Mutations in a nanobody designed against ferrous iron transport protein A

The target was ferrous iron transport protein A from Bacillota, with the sequence: MEQKQSRQRQHGKYSLYTAPDNCRYTVAAVPDVKILNSLGFYPGTVIHKKKRYRLGGPVLVTSATREIALGKDIASAILVEEDTAI

The starting nanobody (VHH), numbered sequentially along its chain, was: QVQLVESGGGLVQPGGSLRLSCVASGFDPRTERILMSGWFRQAPGKEREGLSLIETDGNGGTSYSDSVKGRFTISRDNAKNTVYLQMNSLKPEDTAVYYCVALFRRRGGLYDYWGQGTQVTVSS

Here is the predicted structure of the unmutated complex.
């Protein structure tokens, strides 16, 4: 019972907005809209979250070769998983 | 009903300039909010190409495709719910139908909406 709870907490999906800063993530889900796809956000894409600015500020993300600032609502709608070696 | 209306297209000589405008209307600003706006285009026989995006909520970050970087400038006027595309140094390859797009936060999530398009023709 405790193992299941711990595993779920450790391997759960995060909103990109709330995910820890300065970490690599794999995109797990993204709204199916062309605008976000044109920025390179697809399920399976590896991204680096650099930081979230305080007080509802944007999330700074590196995707492929470019750095993108995503506002709170957009970043909250992107779900990510920890980028693990498995 | 959300509507996006483009204007400013037309015929121009190579090297010329045009300024496109896109006005968003038909939404309730108390419950619906534009998060990002931008421009795509489609030339005959080609796939629709993303050109430029601007975040209209938050810090106003912008993005450009390599094909237009340095020649096109996106900007916004949030009070008028309007996004602009200043197109300079136009080439025959820029001939296309230009579409405005906007990403909205609505009940149920994020949705993109598209305008009807405006023709830009660069004639040599």
């Amino acid at each position: 019972m405790e193992q299941k709870q711990s595993r779920q907490r450790q391997h759960g999906k995060y909103s990109l907005y709330t995910a820890p800063d300065n970490c690599r993530y794999t995109v797990a889900a993204v709204p199916d809209v062309k605008i976000l796809n044109s920025l390179g956000f697809y399920p399976g894409t590896v991204i680096h979250k650099k930081k979230r600015y305080r007080l509802g500020g944007p999330v700074l993300v590196t995707s492929a070769t470019r750095e993108i600032a995503l506002g709170k609502d957009i970043a909250s709608a992107i779900l990510v998983e920890e980028d693990t070696a498995i | 009903q959300v509507q996006l209306v483009e204007s400013g297209g037309g015929l121009v000589q190579p090297g010329g300039s045009l300024r496109l405008s896109c006005v968003a209307s038909g939404f309730d600003p108390r419950t619906e909010r534009i998060l990002m706006s931008g421009w795509f285009r489609q030339a005959p026989g080609k796939e629709r190409e993303g050109l430029s995006l601007i975040e209209t909520d938050g810090n106003g970050g912008t993005s450009y495709s390599d094909s237009v970087k340095g020649r096109f400038t996106i900007s916004r006027d949030n009070a008028k719910n309007t996004v602009y595309l200043q197109m300079n140094s136009l080439k025959p390859e820029d001939t296309a139908v230009y579409y405005c797009v906007a990403l909205f936060r609505r009940r149920g999530g994020l949705y993109d909406y598209w305008g009807q398009g405006t023709q830009v023709t660069v004639s040599s």

All structures and binding outcomes described here came from computation rather than experiment.

Trial 1 mutated L to I at binder position 110, in CDR3, and was predicted to impair binding. L110 had rested against target P31 and A77. Isoleucine is equally large but branches closer to the backbone, so shape may have mattered, although the variant could not be placed reliably enough to tell. The starting design remained the incumbent.

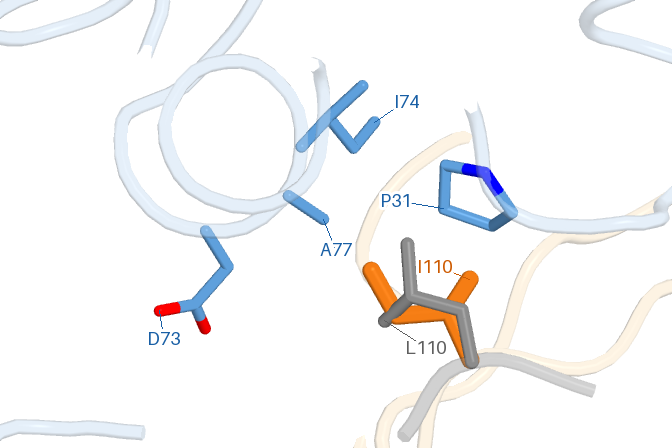
L to I at position 110 beside target P31 and A77, with the old side chain gray, the new one orange and target residues blue. Each close-up shows one of several predicted models, with close polar atoms joined by dashes; only those that persist from model to model count as bonds in the text.

In trial 2, R to G at position 33 in CDR1 left predicted binding about the same. Binder R33 had formed a salt bridge with target D73, whereas glycine made no lasting contact. The bridge apparently contributed little on balance, and the incumbent kept its arginine.

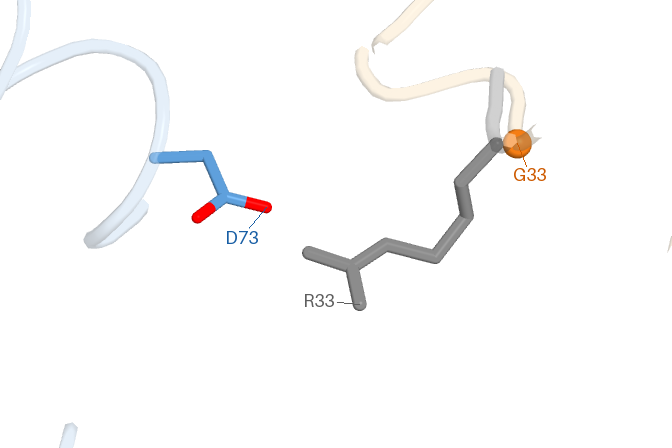
R to G at position 33, with target D73.

Trial 3 combined N to M at position 59, L to N at position 103 and R to H at position 105, and scored below the incumbent. Binder N59 had lain against target P58, L103 against target V33, L36 and I74, and R105 had paired with target D73. The new contacts were uncertain. A polar amide would plausibly suit the hydrophobic patch less well than leucine, but that mutation was not isolated.

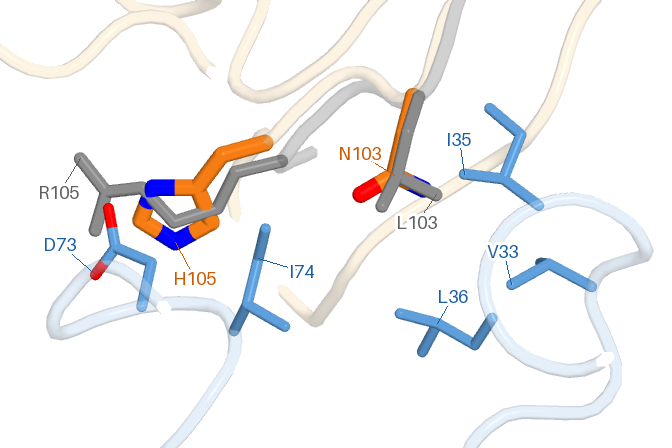
L to N at position 103 and R to H at position 105, overlaid on the earlier pose near target V33, L36, D73 and I74.

Trial 4, D to E at position 112 in CDR3, was predicted to bind better. D112 had touched target V33 and hydrogen-bonded to the backbone of K34. Glutamate, longer by a methylene, lay along target V33, K34 and I35 and bonded to the backbone of both K34 and I35. These two residues begin a helical stretch, where free backbone amides commonly welcome a carboxylate, so the extra reach probably helped. Binder framework residue F40 also gained contact with target K34, while L110 lost target P31. This variant became the incumbent.

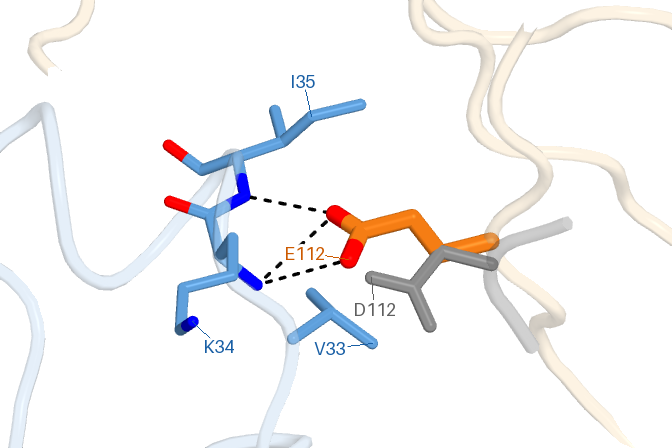
D to E at position 112, with target V33, K34 and I35.

Trial 5 introduced M to A at position 36, E to M at position 55 and E to D at position 112, and came out about level with the incumbent, which was retained. Binder M36 had contacted target I35, L39 and I74, whereas alanine only grazed I35. M55 traded a hydrogen bond to the target G71 backbone for contact with I68, and D112 returned to its earlier, smaller footprint. The new hydrophobic contact may have offset the losses, but the contacts did not clearly explain the tie.

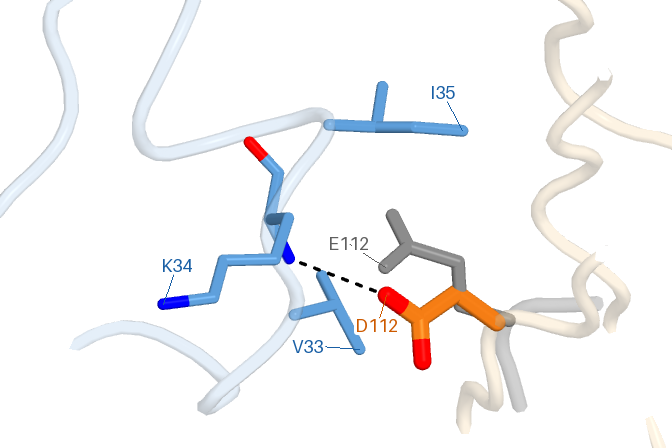
E to D at position 112, with target V33, K34 and I35.

With E to K at position 112, trial 6 scored far below the incumbent. No dependable binding geometry emerged. Lysine cannot accept the hydrogen bonds that glutamate made with the backbone of target K34 and I35, and its positive charge was probably unwelcome beside K34.

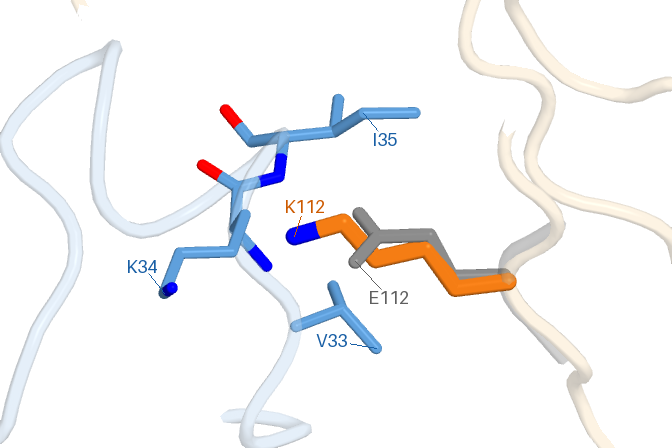
E to K at position 112, overlaid on the earlier pose beside target V33, K34 and I35.

Trial 7 changed L to M at position 35, L to N at position 103 and L to K at position 110, and was predicted to bind much worse. In the incumbent, all three leucines touched target I74, with L35 also meeting target D73 and L103 target V33. The variant's position was unresolved. Surrounding I74 with more polar side chains was a likely cost, though no single mutation could be blamed.

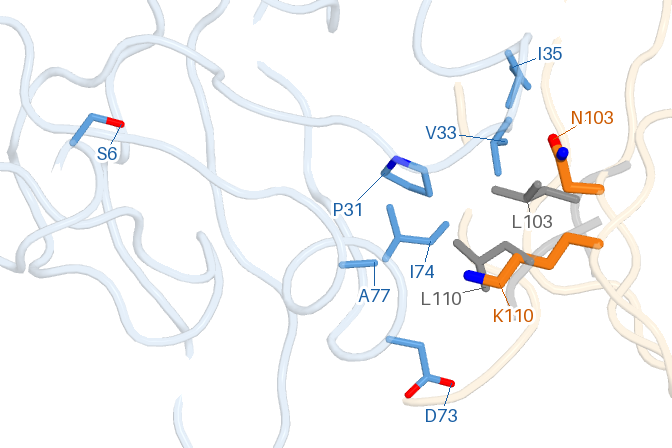
L to N at position 103 and L to K at position 110, with target P31, V33, I74 and A77.

In trial 8, L to F at positions 35 and 53, together with Y to A at position 111, came out behind in the prediction. Binder L35 had sat against target D73 and I74, and L53 in CDR2 against target I35 and L39, while Y111 had no stable target contact. The rings may have been too bulky, or Y111 may have supported CDR3; without a reliable model of the complex, these possibilities remained open.

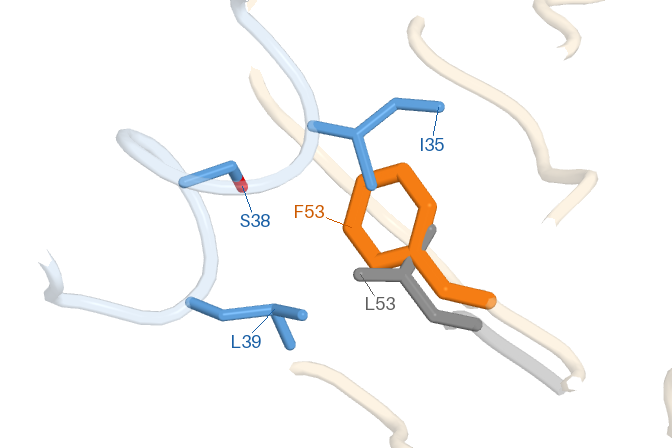
L to F at position 53, with target I35, S38 and L39.

Trial 9 made the mutations M to Y at position 36, E to G at position 55 and D to L at position 57, and was predicted to impair binding severely. Binder M36 had covered target I35, L39 and I74, E55 had bonded to the target G71 backbone, and D57 had no steady partner. The replacements could not be located with confidence. A rigid tyrosine may have fitted the hydrophobic surface less readily than flexible methionine, but its effect was not separable.

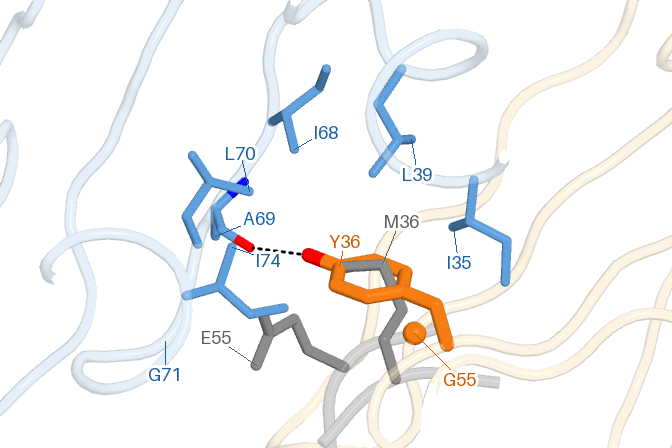
M to Y at position 36 and E to G at position 55, with target I35, L39, G71 and I74.

Trial 10, comprising N to K at position 59, G to T at position 109 and E to M at position 112, fell far behind in the prediction. Binder N59 had only brushed target P58, and G109 had no persistent contact. Although the new arrangement was uncertain, losing the carboxylate that bonded to target K34 and I35 was a plausible cause, consistent with trial 6.

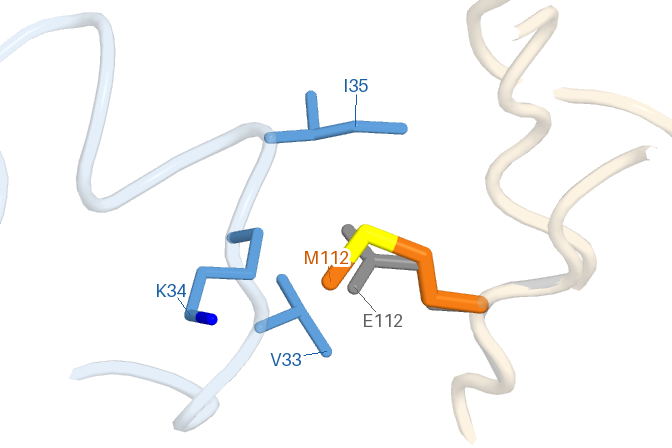
E to M at position 112, overlaid on the earlier pose beside target V33, K34 and I35.

Trial 11 mutated L to Y at position 35 in CDR1 and scored far below the incumbent. The leucine had fitted against target D73 and I74, both helical residues. The variant had no well-defined placement, and one inference was that this site could not accommodate a large ring with a polar tip.

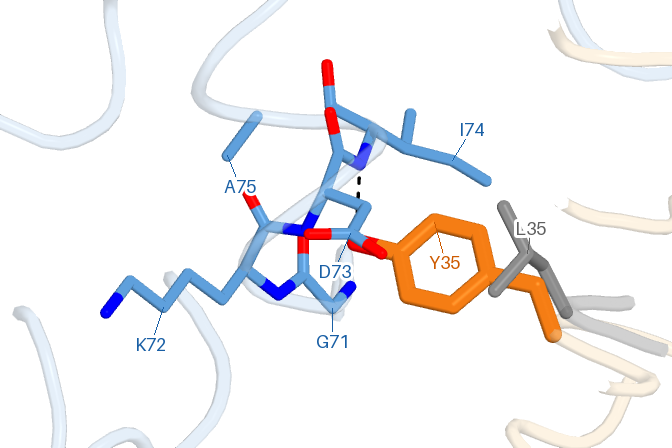
L to Y at position 35, with target G71 through A75.

In trial 12, the design carrying E to M at position 55, V to Y at position 101 and A to M at position 102 was predicted to bind far worse. Binder V101 had contacted target I35, which A102 only skimmed, and E55 had bonded to the target G71 backbone. No trustworthy contacts could be read for the variant. Since M55 had been tolerated in the combination of trial 5, crowding by the two enlarged CDR3 residues seemed the likelier explanation.

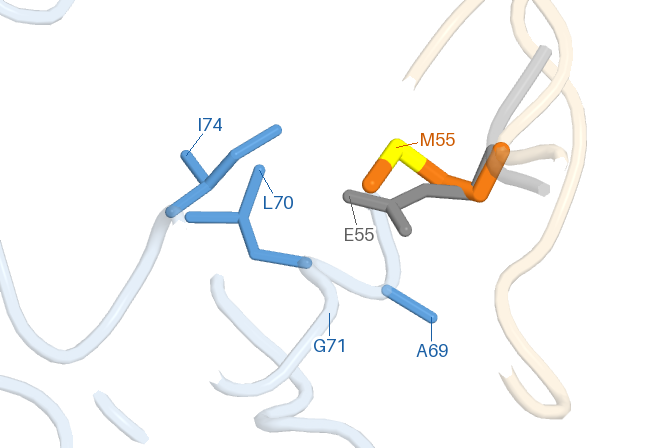
E to M at position 55, with target A69, L70, G71 and I74.

Trial 13 combined G to I at position 60, G to V at position 61 and R to H at position 105, and came out ahead in the prediction. Neither CDR2 glycine had engaged the target steadily. I60 now lay against target loop residues P58 and A69, while V61 still had no regular partner. H105 preserved the arginine's contact with target D73 and added a hydrogen bond to it. Either the added nonpolar surface or that bond could have helped, and all three mutations passed into the new incumbent.

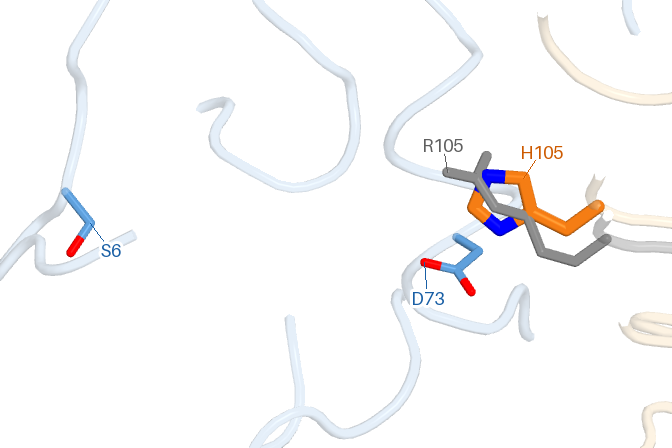
R to H at position 105, with target S6 and D73.

Trial 14, R to K at position 33, made no appreciable difference to predicted binding and was not adopted. Lysine maintained the salt bridge with target D73. Together with the glycine of trial 2, this suggested a tolerant binder position.

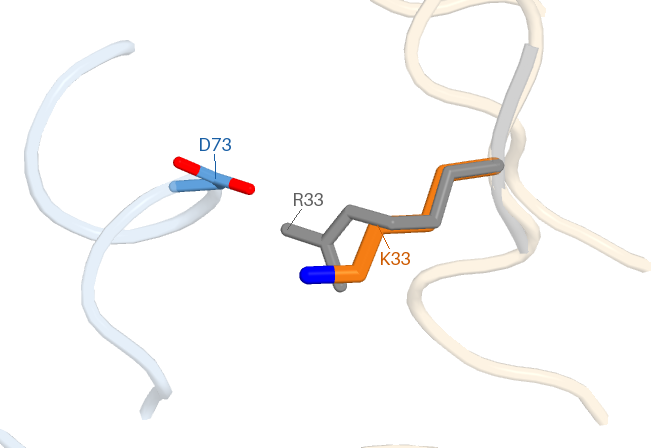
R to K at position 33, with target D73.

Trial 15 applied L to Y at position 35 to the updated incumbent and was predicted to impair binding greatly. Binder L35 had still been in contact with target D73 and I74, and the tyrosine variant again could not be positioned reliably. The intervening mutations had apparently made no room for the ring.

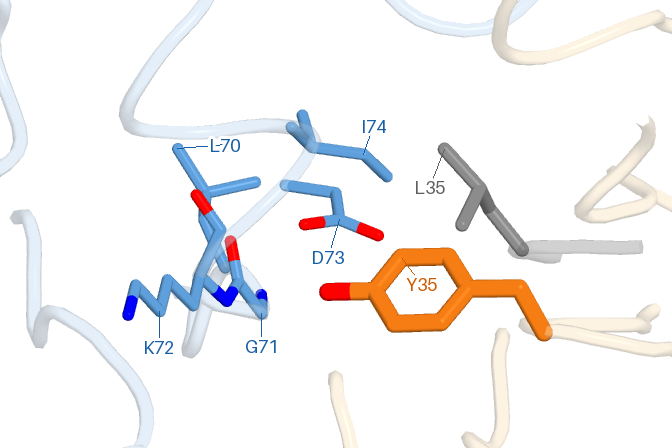
L to Y at position 35, with target L70 through I74.

Trial 16 introduced E to G at position 55, H to L at position 105 and R to Y at position 106, and scored above the incumbent, replacing it. G55 gave up the glutamate's contact with target L70 and its bond to the G71 backbone. L105 still touched target D73 but without a hydrogen bond, and position 106 had no steady contact before or after. Elsewhere, binder N59 took over bonding to the target G71 backbone, I60 formed a backbone-to-backbone hydrogen bond with target A69, and V61 met target I68. Binder L35 lost target D73, and L110 lost target A77. Glycine may have let CDR2 settle closer, but it was never tested alone and had also been part of the much poorer combination in trial 9.

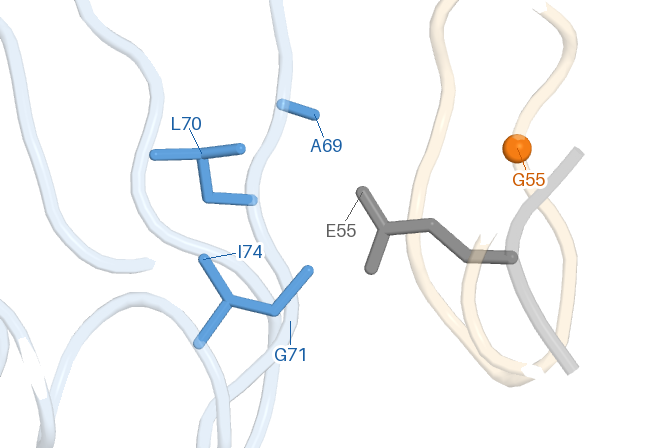
E to G at position 55, with target A69, L70, G71 and I74.

The best design overall was that of trial 16, which differed from the start by G55, I60, V61, L105, Y106 and E112. It was predicted to bind far better than the starting nanobody, with moderate confidence in the modelled interface.

Its sequence was: QVQLVESGGGLVQPGGSLRLSCVASGFDPRTERILMSGWFRQAPGKEREGLSLIGTDGNIVTSYSDSVKGRFTISRDNAKNTVYLQMNSLKPEDTAVYYCVALFLYRGGLYEYWGQGTQVTVSS

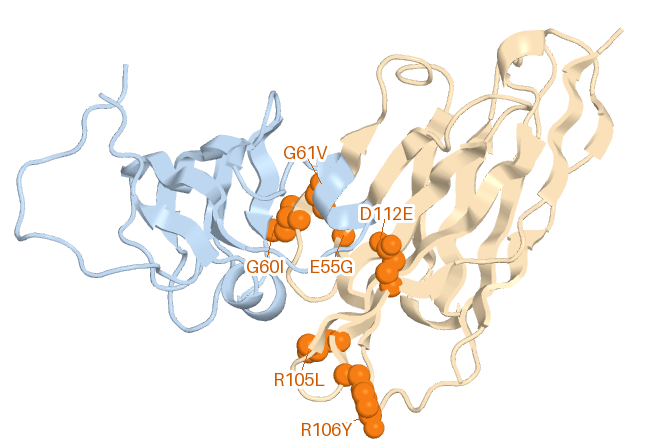
The whole final complex, with the target pale blue, the binder pale orange and side chains that differ from the start as orange spheres.

Overall, the predictions favored a binder that covered target V33, I35, L36, L39 and I74 with medium-sized nonpolar side chains, here binder L35, M36, L53, V101, L103 and L110. They favored glutamate at binder position 112, reaching the backbone of target K34 and I35; this was the only gain traced to a single mutation. In combination, they also favored a CDR2 with G55, N59, I60 and V61 lying along target I68 to G71, and leucine at position 105 against target D73, where salt bridges appeared dispensable. The clearest things to avoid were tyrosine at binder position 35 and lysine at 112. Combined mutations argued more tentatively against methionine at 112, polar residues at 103 and 110, and aromatic rings at 36, 53 and 101, and even isoleucine alone at 110 was predicted to bind worse than leucine.